The starting design is a nanobody that sits against a mostly helical face of a Staphylococcus DUF1798 family protein, touching it mainly through CDR2. All structures here are computed rather than measured, so read every binding effect as a prediction.

Target: MYNDMIAVNQAIQQRFQLAKQGHTFNFETEIKPFVAKVDALVSSFKQQFHIVTSYPYFNSHKFNRFIQLIEEVSVECHYKNTSIKVFNDKIKVITHDLNYLKQMSEQKNV

Starting nanobody: EVQLVESGGGVVQPGRSLRLSCAASGFTLSDYNMHWVRQAPGKGLEWIGNIIGSIFTNYNPSLKSLVTISRDDSTNTLYLQMNSLRAEDTAIYYCARAELGSNEYDYWGKGTLVTVSS

Structure prediction before any mutation:
Amino acid sequence: MYNDMIAVNQAIQQRFQLAKQGHTFNFETEIKPFVAKVDALVSSFKQQFHIVTSYPYFNSHKFNRFIQLIEEVSVECHYKNTSIKVFNDKIKVITHDLNYLKQMSEQKNV
Amino acid sequence: EVQLVESGGGVVQPGRSLRLSCAASGFTLSDYNMHWVRQAPGKGLEWIGNIIGSIFTNYNPSLKSLVTISRDDSTNTLYLQMNSLRAEDTAIYYCARAELGSNEYDYWGKGTLVTVSS
């Protein structure tokens, strides 16, 4: 479950590194299929809404923002002109939330 | 014990295709960031591409039209399909494992030699 979202976060960051190195992604063969895969994994993750929003400090507003940030960066990571600071700030929030969610899921499973 | 065993190398003619295999044991491929890298004689390592977790693949831009990385979870085997092989593709090909969230390889295979020669 959380491994898939960690993989999404890493794949988004790898795409941004390639974009900043000058790689141009083809919309039909690279961007569209990538975003579709992210959307499918996010849709599966949304099935955890009730569990995740039961954790301390992770209410429905935070859950919705977490999803929104992932959806934004999944597109934005493909473009050299995306602001490095804005993108990295979003990734920091996503990464922090993922680390928290993974930690909380491991405590409940102990 | 974590093990990665590459196979499928050999001598092939230019213009032909070749599929390499990397049999993994001691871990589940889909839980990791799996890479193919190669080393031509007298050269440094060249990253070919990776497959992250379940389905995210990325390729070295110079190779992306010539290679495909795939995985068979039922046999825990990673594949590298190479097409339109050229003499400069002669190299030892390695599969390598990294943790999700990391770009540092923690386990490598012994490699399989591909020689492209007429």

Numbering runs sequentially along each chain, with no antibody scheme. The binder's Phe56 lies among target Ala7, Val8, Ala11, Phe34, Lys37, Val38 and Leu41. Its Asn50 and Asn58 hydrogen-bond to target Gln14, the CDR3 backbone bonds to target Gln10, and framework Lys64 reaches target His23 and Glu30.

Trial 1 pairs I52L with L100Y. The binder's Ile52 rests against target Ala7, Gln10 and Ala11, and its Leu100 against target Asn3. Grafting both onto the starting design is predicted to loosen its grip. The variant has no reliable modelled placement, so contacts cannot explain the loss, and the start remains the current lead.

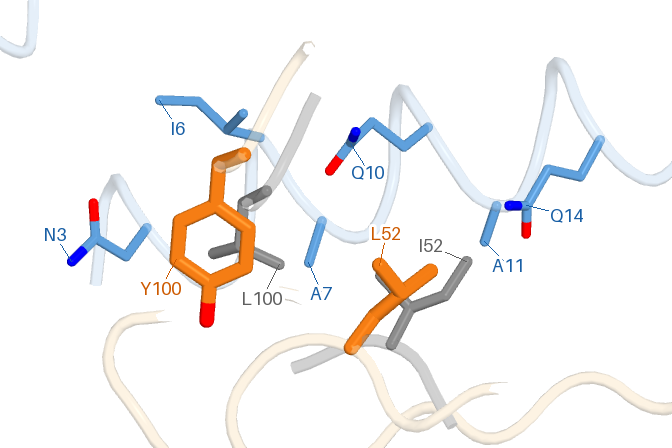
I52L and L100Y, with old side chains gray, new ones orange, and target residues including Asn3, Ala7 and Gln10 blue. Only one of the repeated predictions is pictured each time, with dashes for its possible hydrogen bonds; a bond that most other predictions lack is treated as absent in the text.

Trial 2 repeats I52L and L100Y and adds N103Y, where the binder's Asn103 only grazes target Gln10. If you make all three, predicted binding goes down. The placement is again uncertain, and none is kept.

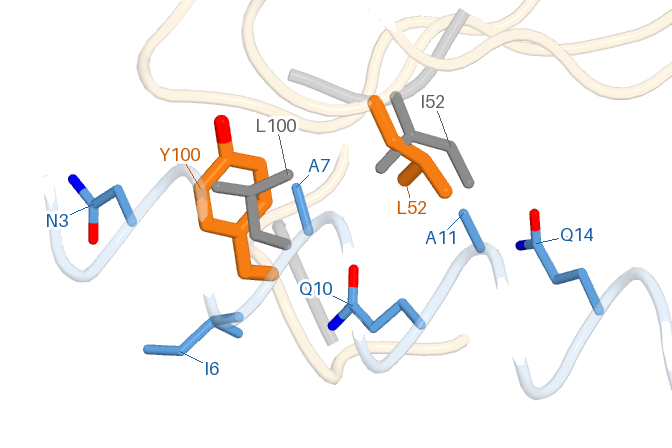
I52L and L100Y near target Asn3, Ala7, Gln10 and Ala11.

Trial 3 combines N103Y with I55L. The binder's Ile55 leans on target Lys37 and bonds to it through the backbone. With these engineered in, the target is expected to find it much the same partner. Leu55 keeps the bond but loses the packing, while Tyr103 lies against target Gln10 and bonds to its backbone. Gain and loss may cancel, and the current lead stays.

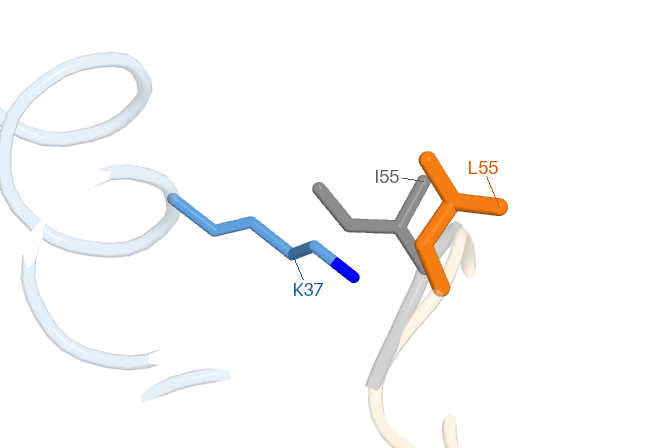
I55L beside target Lys37.

Trial 4 makes G101T and S102T, at two binder residues whose backbones bond to target Gln10. Grafting them on leaves the modelled grip about unchanged. Both bonds disappear, but binder Thr101 and Leu100 now touch target Ile6, and binder Asp31 bonds to target Asn3, which perhaps compensates. Neither swap is kept.

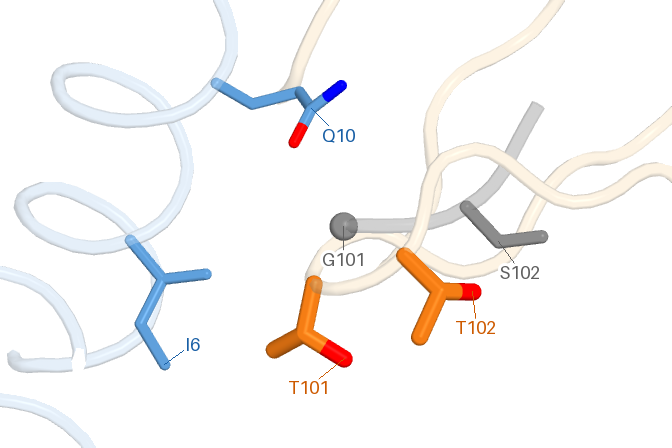
G101T and S102T with target Ile6 and Gln10.

Trial 5 joins I52L to N58D. The binder's Asn58 hydrogen-bonds to target Gln14 and Arg15 and lies against Gln14 and Leu18. If you make this pair, predicted binding goes up, and both swaps enter the current lead. Leu52 touches the same residues as isoleucine did, while Asp58 forms a salt bridge with target Arg15 and still meets Leu18. Pairing a carboxylate with a positive arginine is the likeliest gain, though neither swap is tested alone.

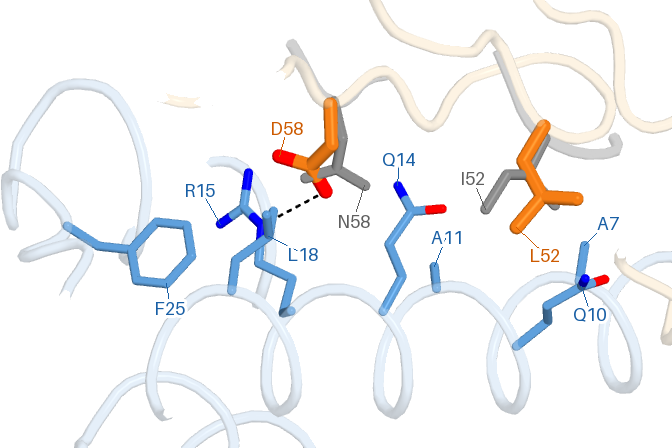
I52L and N58D with target Ala11, Gln14, Arg15 and Leu18.

Trial 6 brings S54T, L100Y and N103Y. In the current lead, Ser54 has no lasting contact, Leu100 touches target Asn3, and Asn103 brushes target Gln10. The target is predicted to find this variant a tighter partner, so all three carry forward. Tyr100 stays on target Asn3, while Thr54 and Tyr103 make little or no contact. Elsewhere, binder Asn33 gains a bond to target Gln10 and Leu52 reaches target Gln14, although Phe56 leaves target Ala7. A small reseating may be responsible. Leu52, Tyr100 and Tyr103 fare worse together in trial 2, so their surroundings seem to matter.

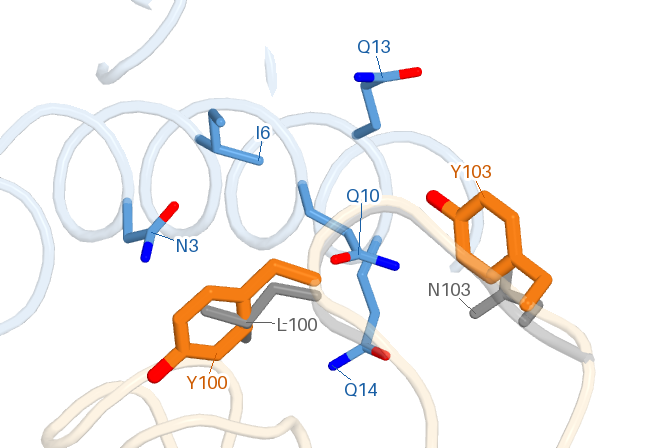
L100Y and N103Y near target Asn3, Gln10 and Gln13.

Trial 7 makes T57V and D58S. The binder's Thr57 has no steady partner, and Asp58 pairs with target Arg15. Grafting these onto the current lead sharply loosens its predicted grip, and both are dropped. No dependable pose emerges, but serine cannot supply the salt bridge's charge, a plausible cost.

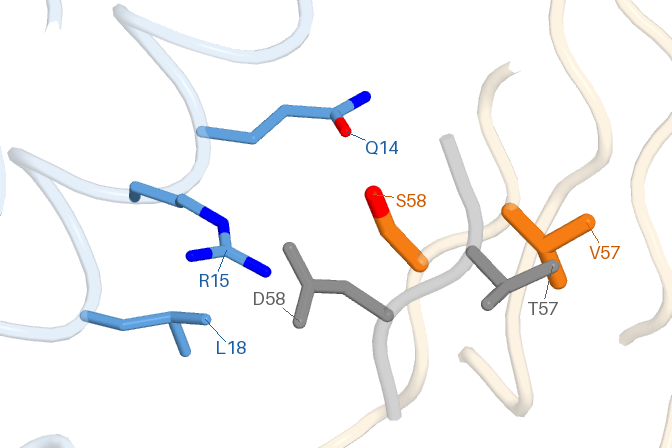
D58S and T57V by target Gln14, Arg15 and Leu18.

Trial 8 tries S30D in CDR1 and Y105L in CDR3, where neither old residue consistently touches the target. If you make them, computed binding goes up, and both join the current lead. The new residues make no steady contact either. Binder Lys64 gains packing against target His23, but the contacts do not really explain the improvement.

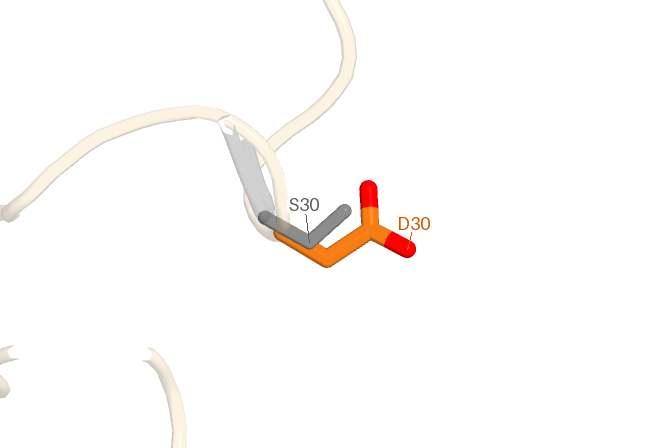
S30D, with no target residue close enough to draw.

Trial 9 combines D58E, Y100I and G101N. The binder's Asp58 meets target Arg15 and Leu18, Tyr100 touches target Asn3, and the Gly101 backbone bonds to target Gln10. Engineer these in and the target is expected to find a far looser partner. The salt bridge and backbone bond survive, and Ile100 and Asn101 settle on target Ile6. However, binder Lys64 loses target His23 and ends up near the similarly charged Arg15, while binder Trp47 leaves target Gln14. Disturbed framework contacts may be the cost, and the swaps are discarded.

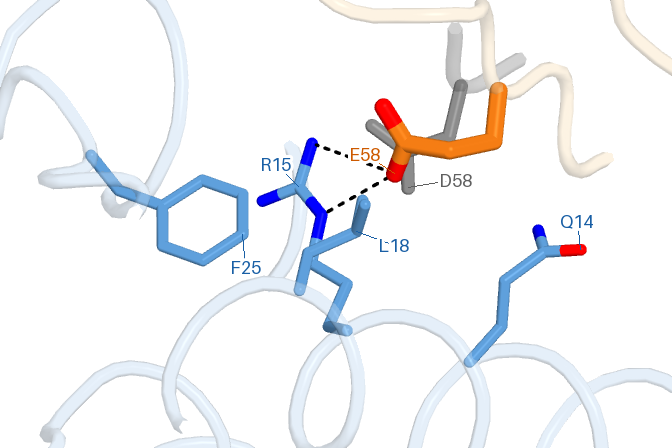
D58E among target Gln14, Arg15, Leu18 and Phe25.

Trial 10 makes I55Q and T57I. The binder's Ile55 contacts target Lys37 and Leu41, and Thr57 skims target Arg15. Grafting them on improves the predicted grip, giving a new current lead. Gln55 keeps the backbone bond and packing at Lys37 but loses Leu41, Ile57 still only skims Arg15, and binder Lys64 loses its packing on target His23. Glutamine may suit a spot beside lysine, but no new contact accounts for the gain.

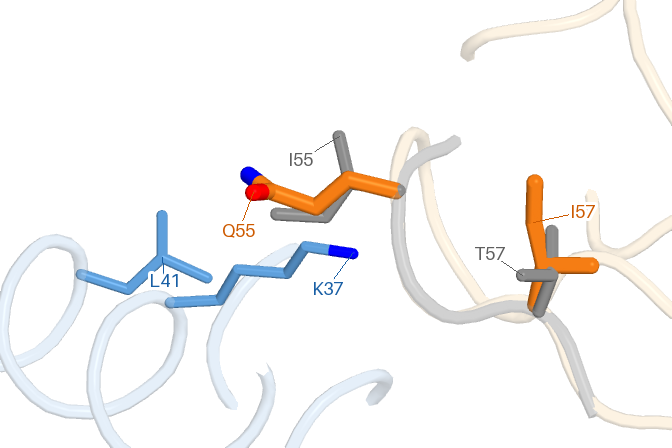
I55Q and T57I with target Lys37 and Leu41.

Trial 11 brings L52I, G53E and S102K. The binder's Leu52 covers target Gln10, Ala11 and Gln14, Gly53 grazes target Ala7, and the Ser102 backbone bonds to target Gln10. If you make these swaps, predicted binding falls steeply, so they are dropped. There is no trustworthy pose, though long charged side chains may fit poorly where small ones sit.

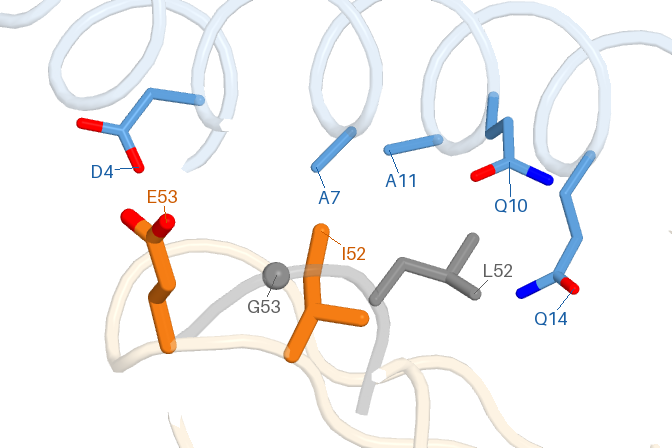
L52I and G53E laid onto the earlier design's pose, near target Asp4, Ala7 and Ala11.

Trial 12 pairs Y100K with S102Y, at binder residues touching target Asn3 and Gln10 respectively. The target is predicted to find this a much looser partner, and the current lead stands. The binding mode is unresolved, so disruption of CDR3's fit against Gln10 is only a guess.

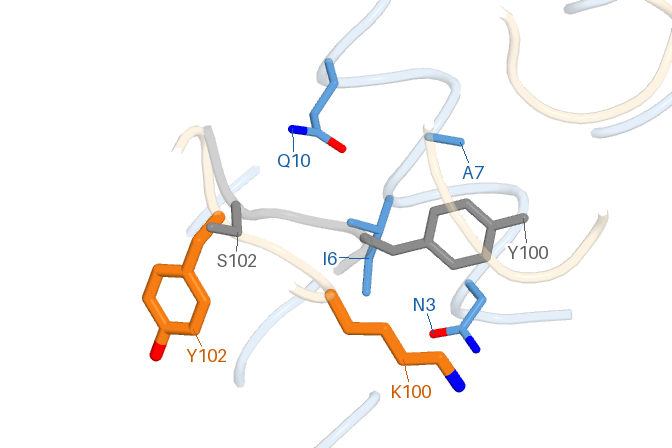
Y100K and S102Y laid onto the earlier design's pose, by target Asn3, Ile6 and Gln10.

Trial 13 makes N50R and F56D. The binder's Asn50 bonds to target Gln14, and Phe56 nestles among target Val8, Ala11, Phe34, Lys37, Val38 and Leu41. Grafting these on greatly loosens the modelled grip, and neither is kept. No clear pose results. Burying a carboxylate in a greasy pocket is probably expensive, although the bulky arginine could also contribute.

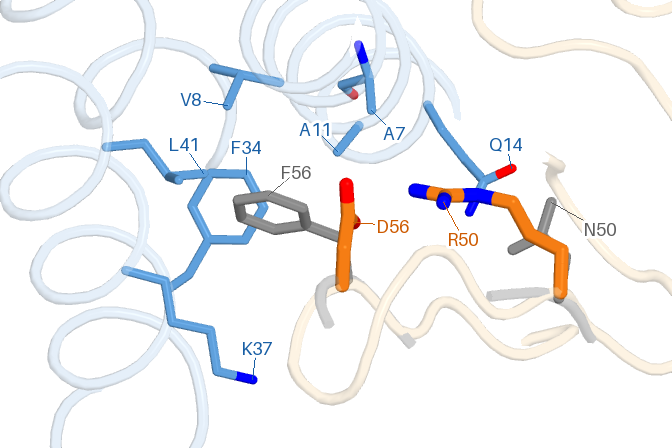
F56D and N50R laid onto the earlier design's pose, with target Val8, Gln14, Phe34 and Leu41.

Trial 14 tries I57W and Y100L, where binder Ile57 brushes target Arg15 and Tyr100 rests on target Asn3. If you make both, computed binding goes far down, so the current lead stays. Both new side chains make only glancing contacts. Binder Asp58 gains packing on target Arg15, but the Asn33 bond to target Gln10 and the Leu52 contact with target Gln14 vanish. Those arrive with Tyr100 in trial 6, hinting that it helps seat the binder, though tryptophan may share the blame.

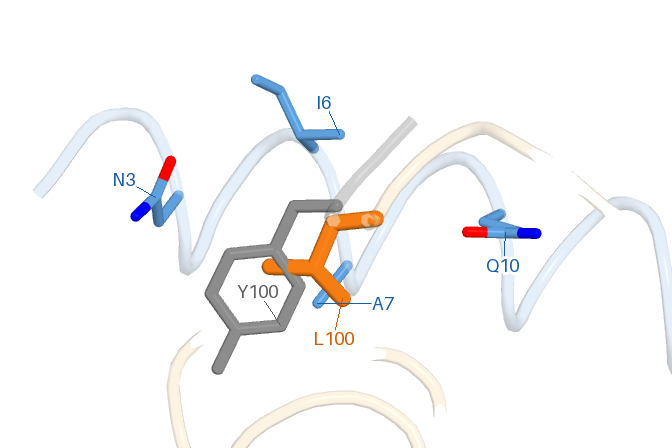
Y100L near target Asn3, Ile6, Ala7 and Gln10.

Trial 15 combines N33D, F56W and G101S. The binder's Asn33 and Gly101 both bond to target Gln10, and Phe56 occupies the hydrophobic pocket. With these engineered in, the target is expected to find a far weaker partner, and none carries forward. The model settles on no placement. Crowding in the pocket and disturbed bonding at Gln10 are both possible.

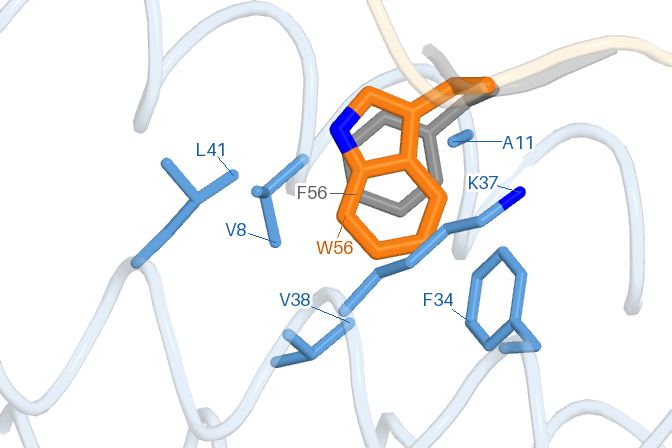
F56W laid onto the earlier design's pose, among target Val8, Phe34, Val38 and Leu41.

Trial 16 makes G53S and Y100R, at binder residues next to target Ala7 and Asn3 respectively. Grafting them on loosens the predicted grip severely, and both are dropped. Without a reliable pose the cause is open, but position 53 may need glycine's small size or flexibility, and arginine may replace tyrosine poorly.

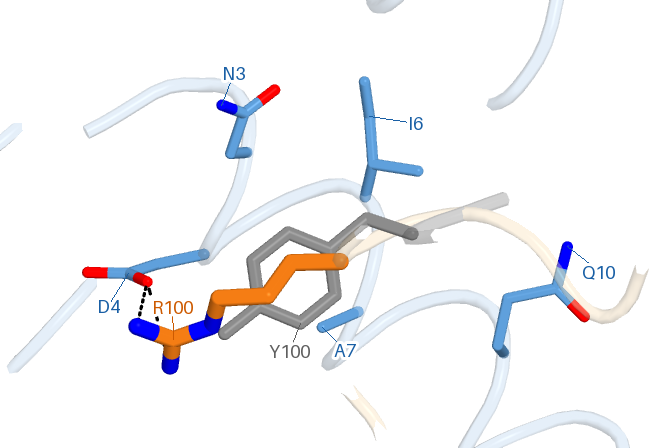
Y100R with target Asn3, Asp4, Ile6, Ala7 and Gln10.

Trial 17 pairs F56W with S102V, changing the binder's pocket residue and one backbone partner of target Gln10. If you make these, predicted binding drops a long way, and the current lead holds. No convincing pose appears. Both Trp56 variants do badly, suggesting the larger ring does not fit, though each carries other swaps.

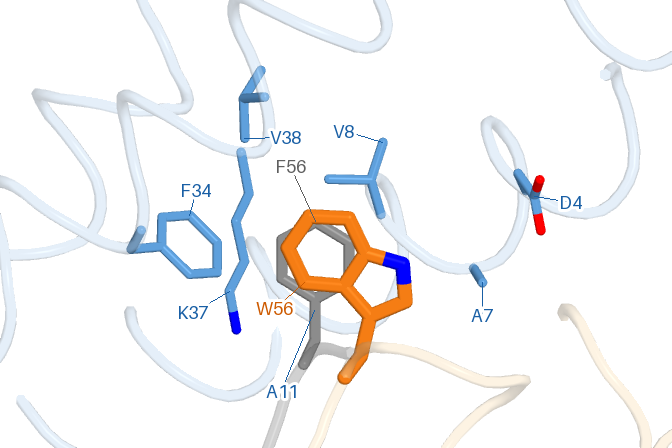
F56W among target Val8, Ala11, Phe34 and Val38.

The best design overall comes from trial 10 and is predicted to bind far better than the start, with a confidently modelled interface. It carries S30D, I52L, S54T, I55Q, T57I, N58D, L100Y, N103Y and Y105L.

Final nanobody: EVQLVESGGGVVQPGRSLRLSCAASGFTLDDYNMHWVRQAPGKGLEWIGNILGTQFIDYNPSLKSLVTISRDDSTNTLYLQMNSLRAEDTAIYYCARAEYGSYELDYWGKGTLVTVSS

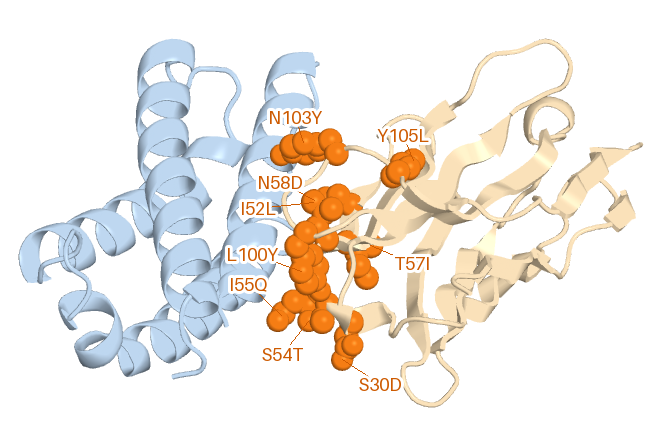
The whole final complex, with the target pale blue, the binder pale orange, and side chains that differ from the start as orange spheres.

For this target, the predictions favor a CDR2 with phenylalanine at 56 in the hydrophobic pocket, aspartate at 58 facing target Arg15, leucine at 52 across target Gln10, Ala11 and Gln14, and a backbone bond from 55 to target Lys37. Around that core, they favor tyrosine at 100 against target Asn3 and polar partners for the target's glutamines: binder Asn33 and the backbone of small residues at 101 and 102 for Gln10, and binder Asn50 for Gln14. The framework takes part too, with Trp47 on target Gln14, Pro61 on target Leu18 and His23, and a positive Lys64 at target His23 and Glu30.

They disfavor variants with charge or extra bulk at 56, serine or glutamate at 58, a side chain at 53, large residues at 102, or a replacement for Tyr100 once it is established. Every trial changes several residues, so these preferences are inferred from combinations, and a swap that loses in one setting can deserve another try.